A largely nonpolar helix with polar and basic groups along its length poses a mixed problem in recognition: a partner must cover the hydrocarbon while accommodating groups that would otherwise be satisfied by water. The site on the Campylobacter UPF0102 protein CT510_05175 was of this kind, and its partner was a 71-residue minibinder. All structures and outcomes here were computed rather than measured, with each effect judged by comparing predicted interfaces.

Target sequence: MGLISHLSGILGENRACAFLKKHRFEILERNFHSKFGEIDIIAKKDEILHFVEVKFTQKDYEPYERLDFKKYNKILKTIEFYKLKRQISNDFQLDLICIKDKDIEFFENISL

Starting binder: QSEEAKILFELFVKFLKKVVEEIGKSPGNYSLKELDEAFNVFKEQGKEFFTPEQMKVLSSFQEEAKRLVLQ

Folding the sequences together gives this model.
Amino acid sequence: MGLISHLSGILGENRACAFLKKHRFEILERNFHSKFGEIDIIAKKDEILHFVEVKFTQKDYEPYERLDFKKYNKILKTIEFYKLKRQISNDFQLDLICIKDKDIEFFENISL
Amino acid sequence: QSEEAKILFELFVKFLKKVVEEIGKSPGNYSLKELDEAFNVFKEQGKEFFTPEQMKVLSSFQEEAKRLVLQ
């Protein structure tokens, strides 16, 4: 039974979604899964698709230090899969939301 | 209360409605101990974001979930 872990994880995810909604993003999908990987949040603002990775951290790392290159490549493959499956022509970018305790940092367009 | 906190509360209510619905479909799959532990962690994390009145609403979902398990 994963009820406890699900409840614990949903706080952070809901905080990220609330942050995005406050900043007038439209949340399109959450926890999109593919054989290549997962995307935590898919949102839209001003006709641009934002593929958002959510990270929880206890340390003050720079945004680039928080990216695993293997995970980054899986995310990119998953984005391409999503675009094909949904027949998306919108401009898009990969973003990162970092949650540390009560603080939220939003890093737009973190593509390498 | 901030706009972000109001939005967060709405998301939690929506999520908890789904949790209660799922418990109601198969109440025998859940224990009171597991339920209380999960809700207590959930409510403790929410204290810094929500008003006492909102916390009462969140507790009402816990009580509803417990009722379903006990039936």

Below, target residues are always labelled as such, and all others belong to the binder. At the start, binder helix 1 ran along the site, from E4 beside target K22 to V19 beside target L3, while helix 2 met target I4, L7, I10, L11 and R15. Each candidate carried one replacement in the incumbent, the best design up to that point.

The first candidate, I7->L, altered a helix 1 residue resting against target A18, K21 and K22. According to the structural model, it decreased binding, and the starting design stood. No reliable pose emerged, so a need for isoleucine's particular branching could only be suspected.

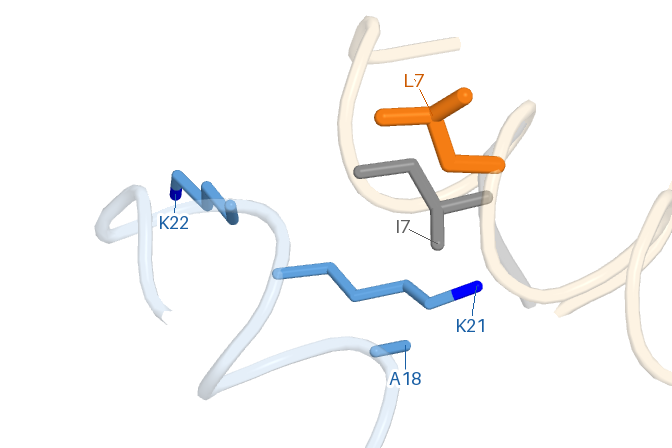
I7->L laid onto the earlier design's pose, with the old side chain in gray, the new one in orange, and target A18, K21 and K22 in blue. In every panel, a dashed line is a polar contact in that particular model; the discussion ignores those that don't recur across predictions.

L35->V shortened a helix 2 side chain that had no consistent contact with the target. Predicted affinity rose, and this candidate became the incumbent. V35 met target I4 and E4 reached target F19, while A38 left target L7. The smaller residue may have let the helices settle differently on the site.

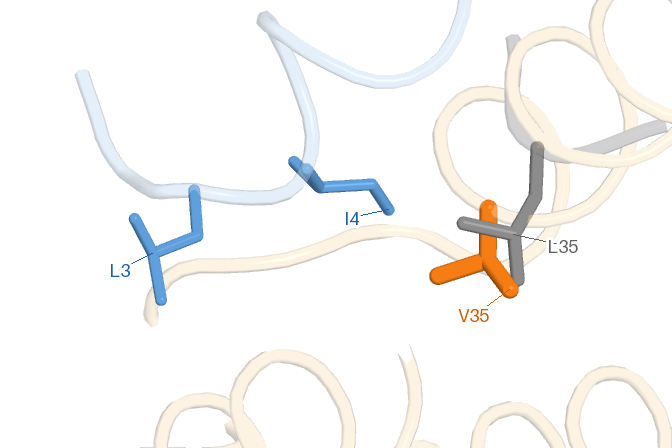
L35->V beside target L3 and I4.

E4->K reversed a charge near the start of helix 1, where glutamate lay against target A18 and F19. The modelled interaction lost much of its strength against the incumbent, and the binder could not be placed with confidence. Repulsion from nearby target R15 and K22 was a plausible cause.

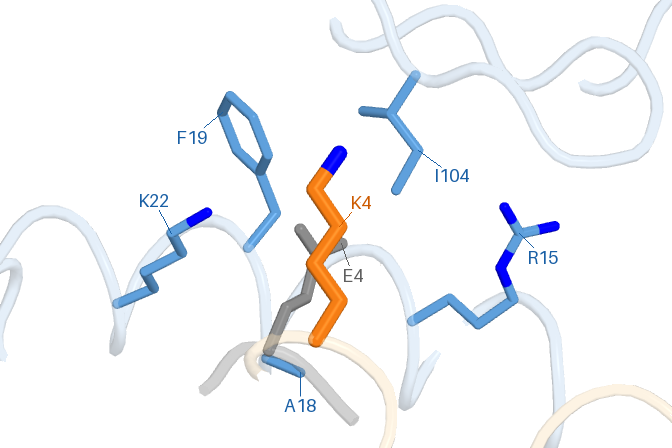
E4->K laid onto the earlier pose, with target R15, A18, F19, K22 and I104.

Toward the other end of helix 1, E22->M replaced a glutamate that touched target G2 and L3 and hydrogen-bonded to the latter's backbone. In the model, binding decreased sharply, with no dependable pose. A carboxylate can cap exposed backbone NH groups at the start of a helix, a role methionine probably could not fill.

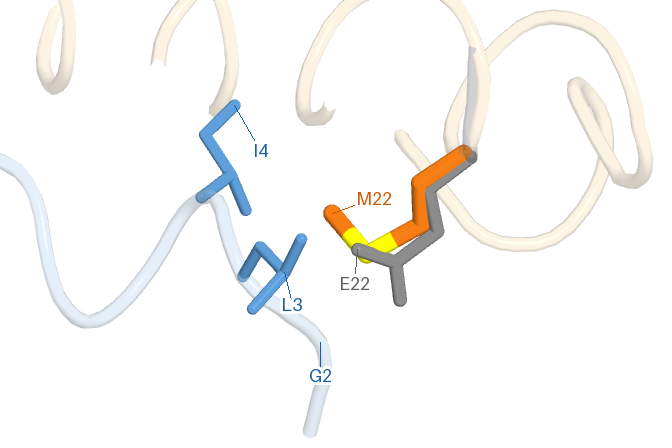
E22->M laid onto the earlier pose, with target G2, L3 and I4.

L16->I moved the branch point of a helix 1 residue that only grazed target L7. Computed affinity fell steeply, and the arrangement of the complex became uncertain. So slight a contact did not explain the loss.

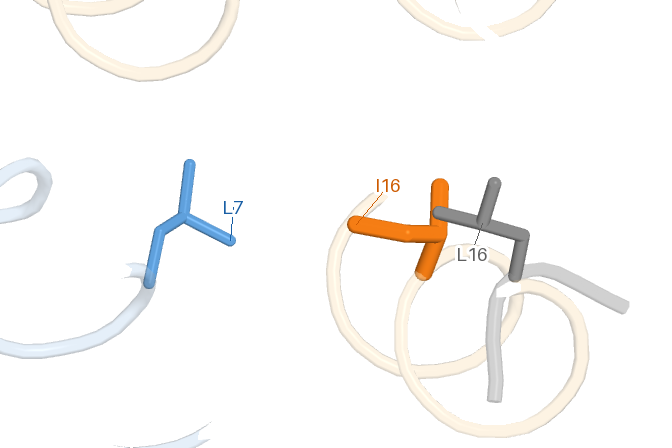
L16->I beside target L7.

Q45->G removed a helix 2 side chain that lay on target S8 and hydrogen-bonded to its backbone. The predicted interaction was far weaker than the incumbent's, and no trustworthy pose was found. Besides giving up those contacts, flexible glycine may have destabilized the helix.

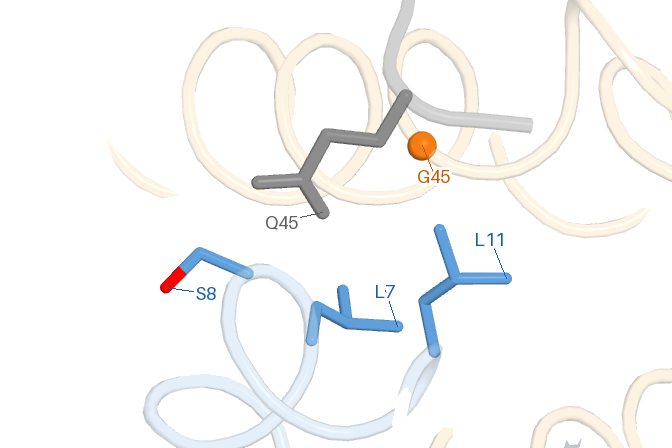
Q45->G laid onto the earlier pose, with target L7, S8 and L11.

F12->S exchanged a helix 1 ring, seated against target I10, L11 and N14, for a small polar group. According to the model, binding increased greatly, and the replacement joined L35->V in the incumbent. S12 only brushed target L11 and N14, but L8 now reached target L11, and L16 and V19 met target L7, with V19 leaving target L3. The ring had perhaps held its neighbours away from the surface.

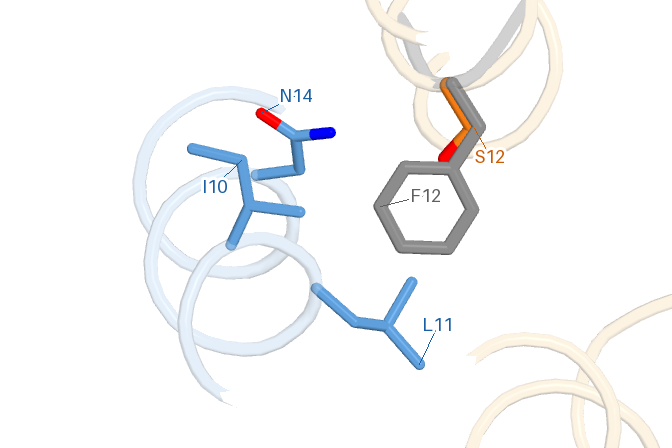
F12->S with target I10, L11 and N14.

L11->E put a charge on helix 1 where leucine had covered target N14, C17, A18 and K21. Predicted affinity fell a long way. E11 still touched target N14 and C17 and formed salt bridges with target K21 and R30, but it lost target A18, and binder K14 came close to the like charge of target K21. The ion pairs probably could not repay the cost of stripping water from a carboxylate.

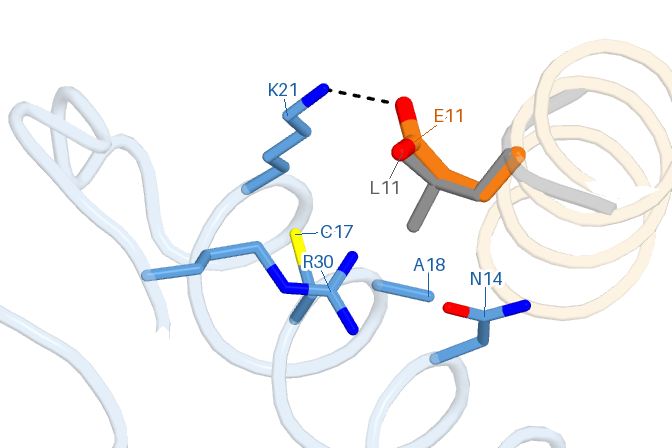
L11->E among target N14, C17, A18, K21 and R30.

In helix 2, F49->E replaced a ring lying on target L11 and R15. The computed interaction lost strength against the incumbent. E49 formed a salt bridge with target R15 and touched target K102, and Q45 gained a backbone hydrogen bond with that arginine. However, E48 left target K102, and positions 49 and 50 both left target L11, suggesting that nonpolar cover was worth more than the new polar bonds.

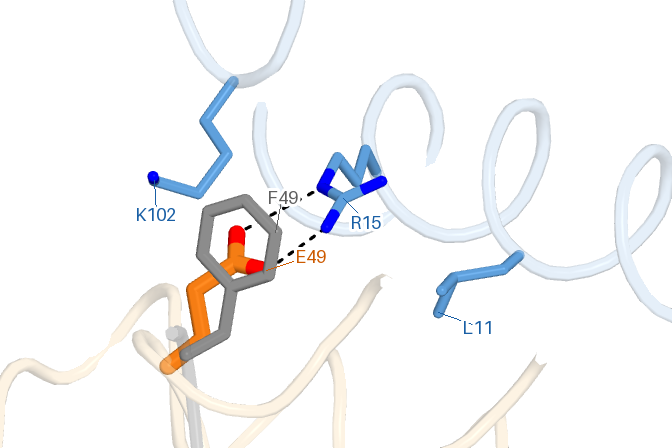
F49->E with target L11, R15 and K102.

E34->V removed a charge from helix 2, where glutamate leaned on target L3. The model showed binding essentially unaffected, and the incumbent stayed. Valine touched target I4 instead, apparently an even exchange.

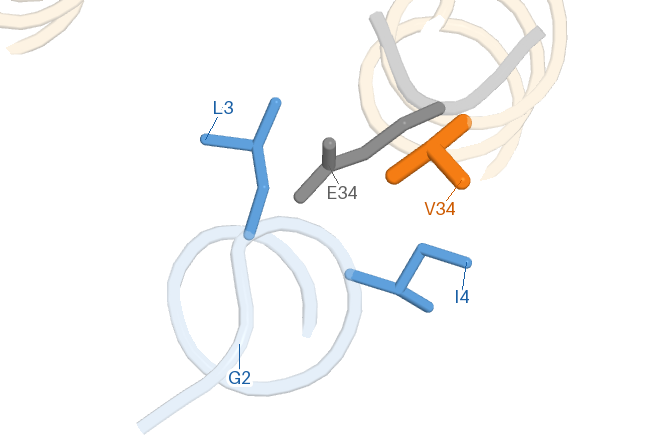
E34->V near target G2, L3 and I4.

L8->R introduced a long, basic side chain where a helix 1 leucine had nestled among target L11, N14 and R15. Expected affinity fell sharply. R8 retained target L11 and R15, and E48 gained a salt bridge to target K102, but I7 lost target K22 and binder L11 lost target C17 and A18. Extra bulk and positive charge beside target R15 may have lifted this stretch of helix.

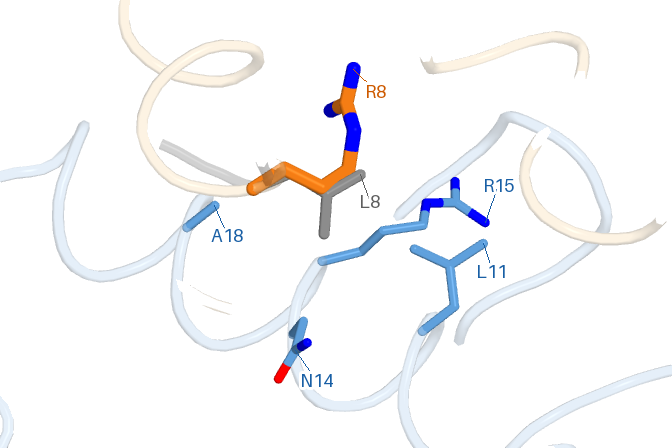
L8->R with target L11, N14, R15 and A18.

F42->I replaced a helix 2 ring that spanned target L7, I10 and L11. The modelled interaction weakened relative to the incumbent. Isoleucine only skimmed the same residues and probably lacked the reach to fill this patch, a loss that a new salt bridge between E3 and target R24 did not offset.

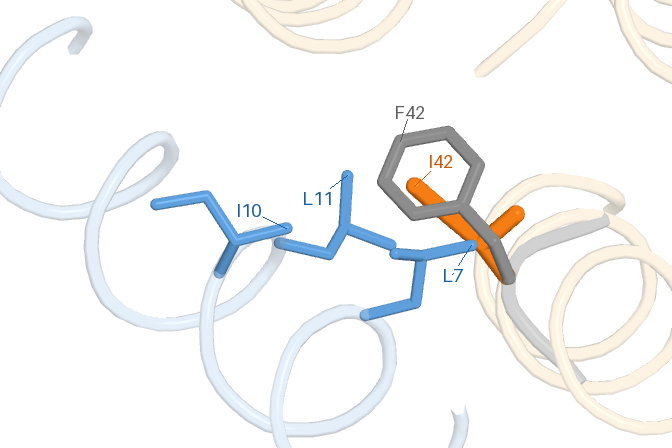
F42->I facing target L7, I10 and L11.

F15->S replaced a helix 1 ring that rested on target H6, L7 and I10. According to the model, binding increased, and this candidate became the incumbent. S15 hydrogen-bonded to target N14, Q45 gained a hydrogen bond to target S8, and V41 shifted from target S8 to target I4. These polar matches apparently outweighed the loss of the ring, along with the contacts of binder L11 with target K21 and of L16 with target L7.

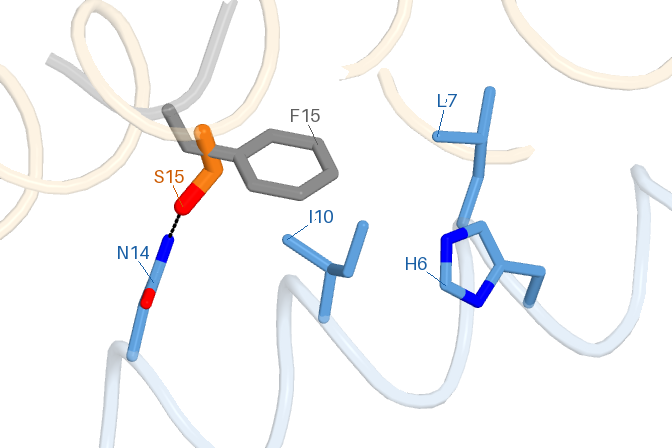
F15->S with target H6, L7, I10 and N14.

E37->D shortened a helix 2 acid in marginal contact with target I4. Predicted affinity stayed about where it was, and the replacement was not kept. Aspartate sat more firmly against target I4, to no evident benefit.

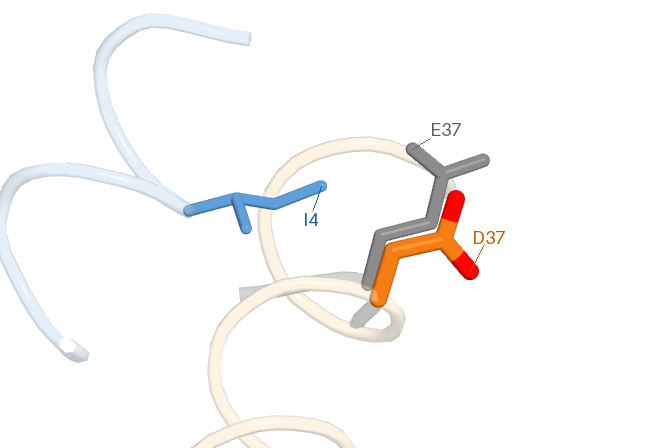
E37->D beside target I4.

E4->D shortened the helix 1 acid that by then touched target A18, F19 and K22. The computed interaction lost strength against the incumbent. D4 formed a salt bridge with target K22 but no longer reached target A18 or F19, and I7 lost target K22, although S15 gained target I10. Together with the lysine result, this suggested that the position needed both length and negative charge.

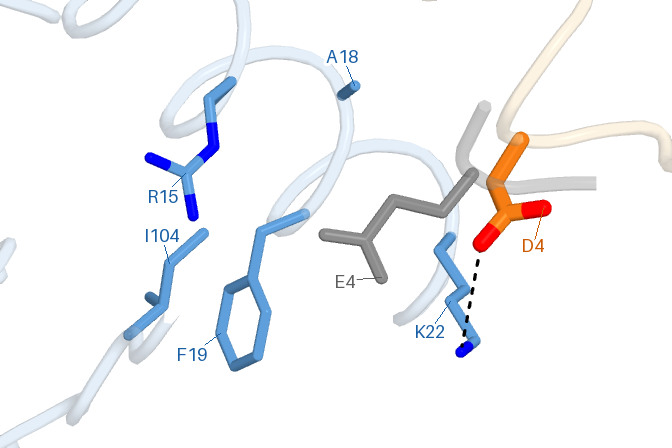
E4->D with target R15, A18, F19, K22 and I104.

V19->N placed an amide on helix 1 where valine touched target L7. In the model, binding was little changed, and the incumbent remained. N19 kept that contact and hydrogen-bonded to target H6, perhaps just repaying the cost of partial burial.

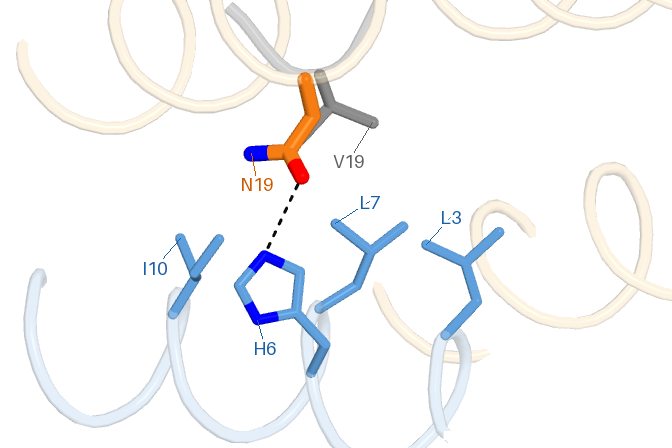
V19->N among target L3, H6, L7 and I10.

Q45->N shortened the helix 2 amide that hydrogen-bonded to target S8. Expected affinity held roughly level, so glutamine was retained. N45 made only glancing contact with target S8 and L11, and I7 lost target K22. The hydrogen bond thus appeared dispensable.

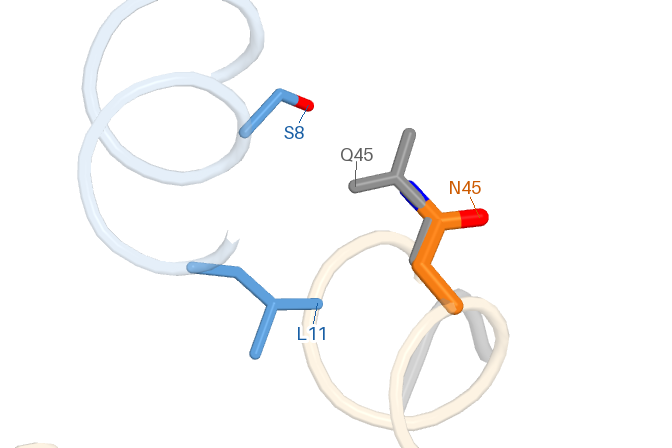
Q45->N beside target S8 and L11.

Q45->L exchanged the same partner of target S8 for a hydrocarbon. The predicted interaction kept about the strength of the incumbent without displacing it. Leucine lay against target S8 and L11. Tolerance of both asparagine and leucine suggested that glycine had suffered from having no side chain at all, although it was tried in an earlier incumbent.

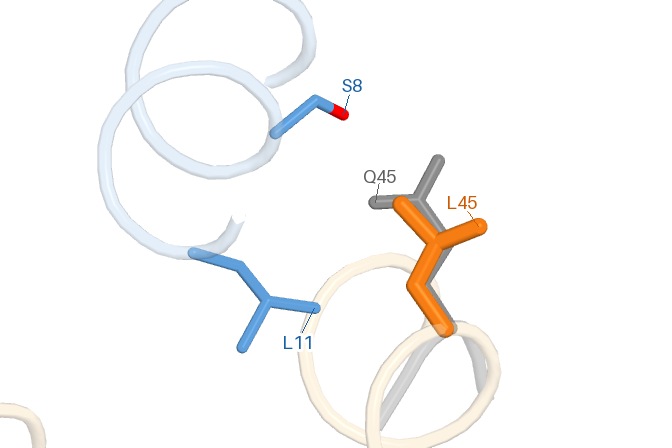
Q45->L beside target S8 and L11.

I23->W enlarged a helix 1 residue that scarcely reached target L3. According to the model, binding was about the same, and the replacement was not adopted. Tryptophan covered target L3 and L7 while V19 lost target L7, so the ring may simply have taken over a neighbour's contact.

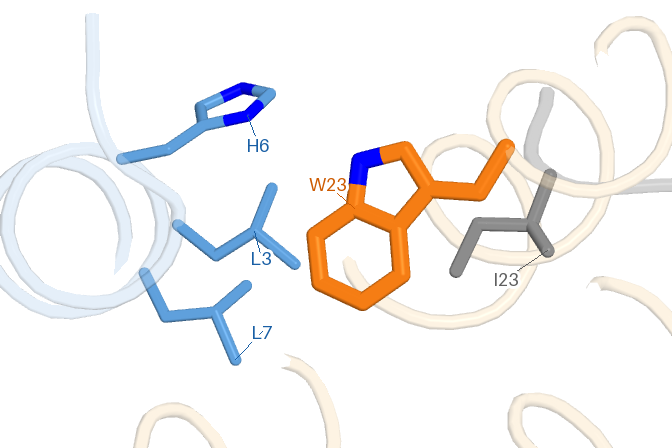
I23->W with target L3, H6 and L7.

The best design of the series was therefore L35->V + F12->S + F15->S. Its interface was predicted with confidence, and its computed binding ranked far above that of the start.

Final binder: QSEEAKILFELSVKSLKKVVEEIGKSPGNYSLKEVDEAFNVFKEQGKEFFTPEQMKVLSSFQEEAKRLVLQ

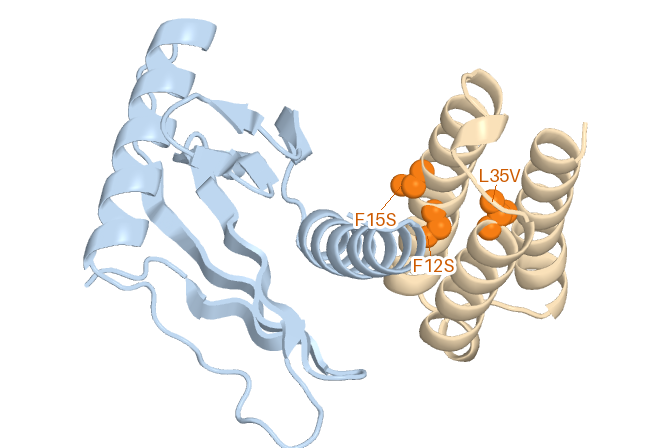
The whole final complex, with the target in pale blue, the binder in pale orange, and the side chains from L35->V + F12->S + F15->S as orange spheres.

For this target, the predictions favored nonpolar anchors arranged around small residues in the middle of helix 1. That helix was held by I7, L8 and L11 along the stretch from target N14 to K22, with a full-length glutamate at position 4 reaching target A18, F19 and K22. Serine was preferred to phenylalanine at positions 12 and 15, the first apparently making room and the second hydrogen-bonding to target N14. On helix 2, the models favored aromatic F42 over target L7 and L11, aromatic F49 against target R15, and valine rather than leucine at position 35. E22 and L16 also appeared worth preserving, though neither was a steady contact in the final complex, while positions 19, 23, 34, 37 and 45 allowed some latitude. The predictions argued against positive charge at positions 4 and 8, glycine at 45, swapping leucine and isoleucine at 7 or 16, and trading the nonpolar contacts at 11 or 49 for salt bridges.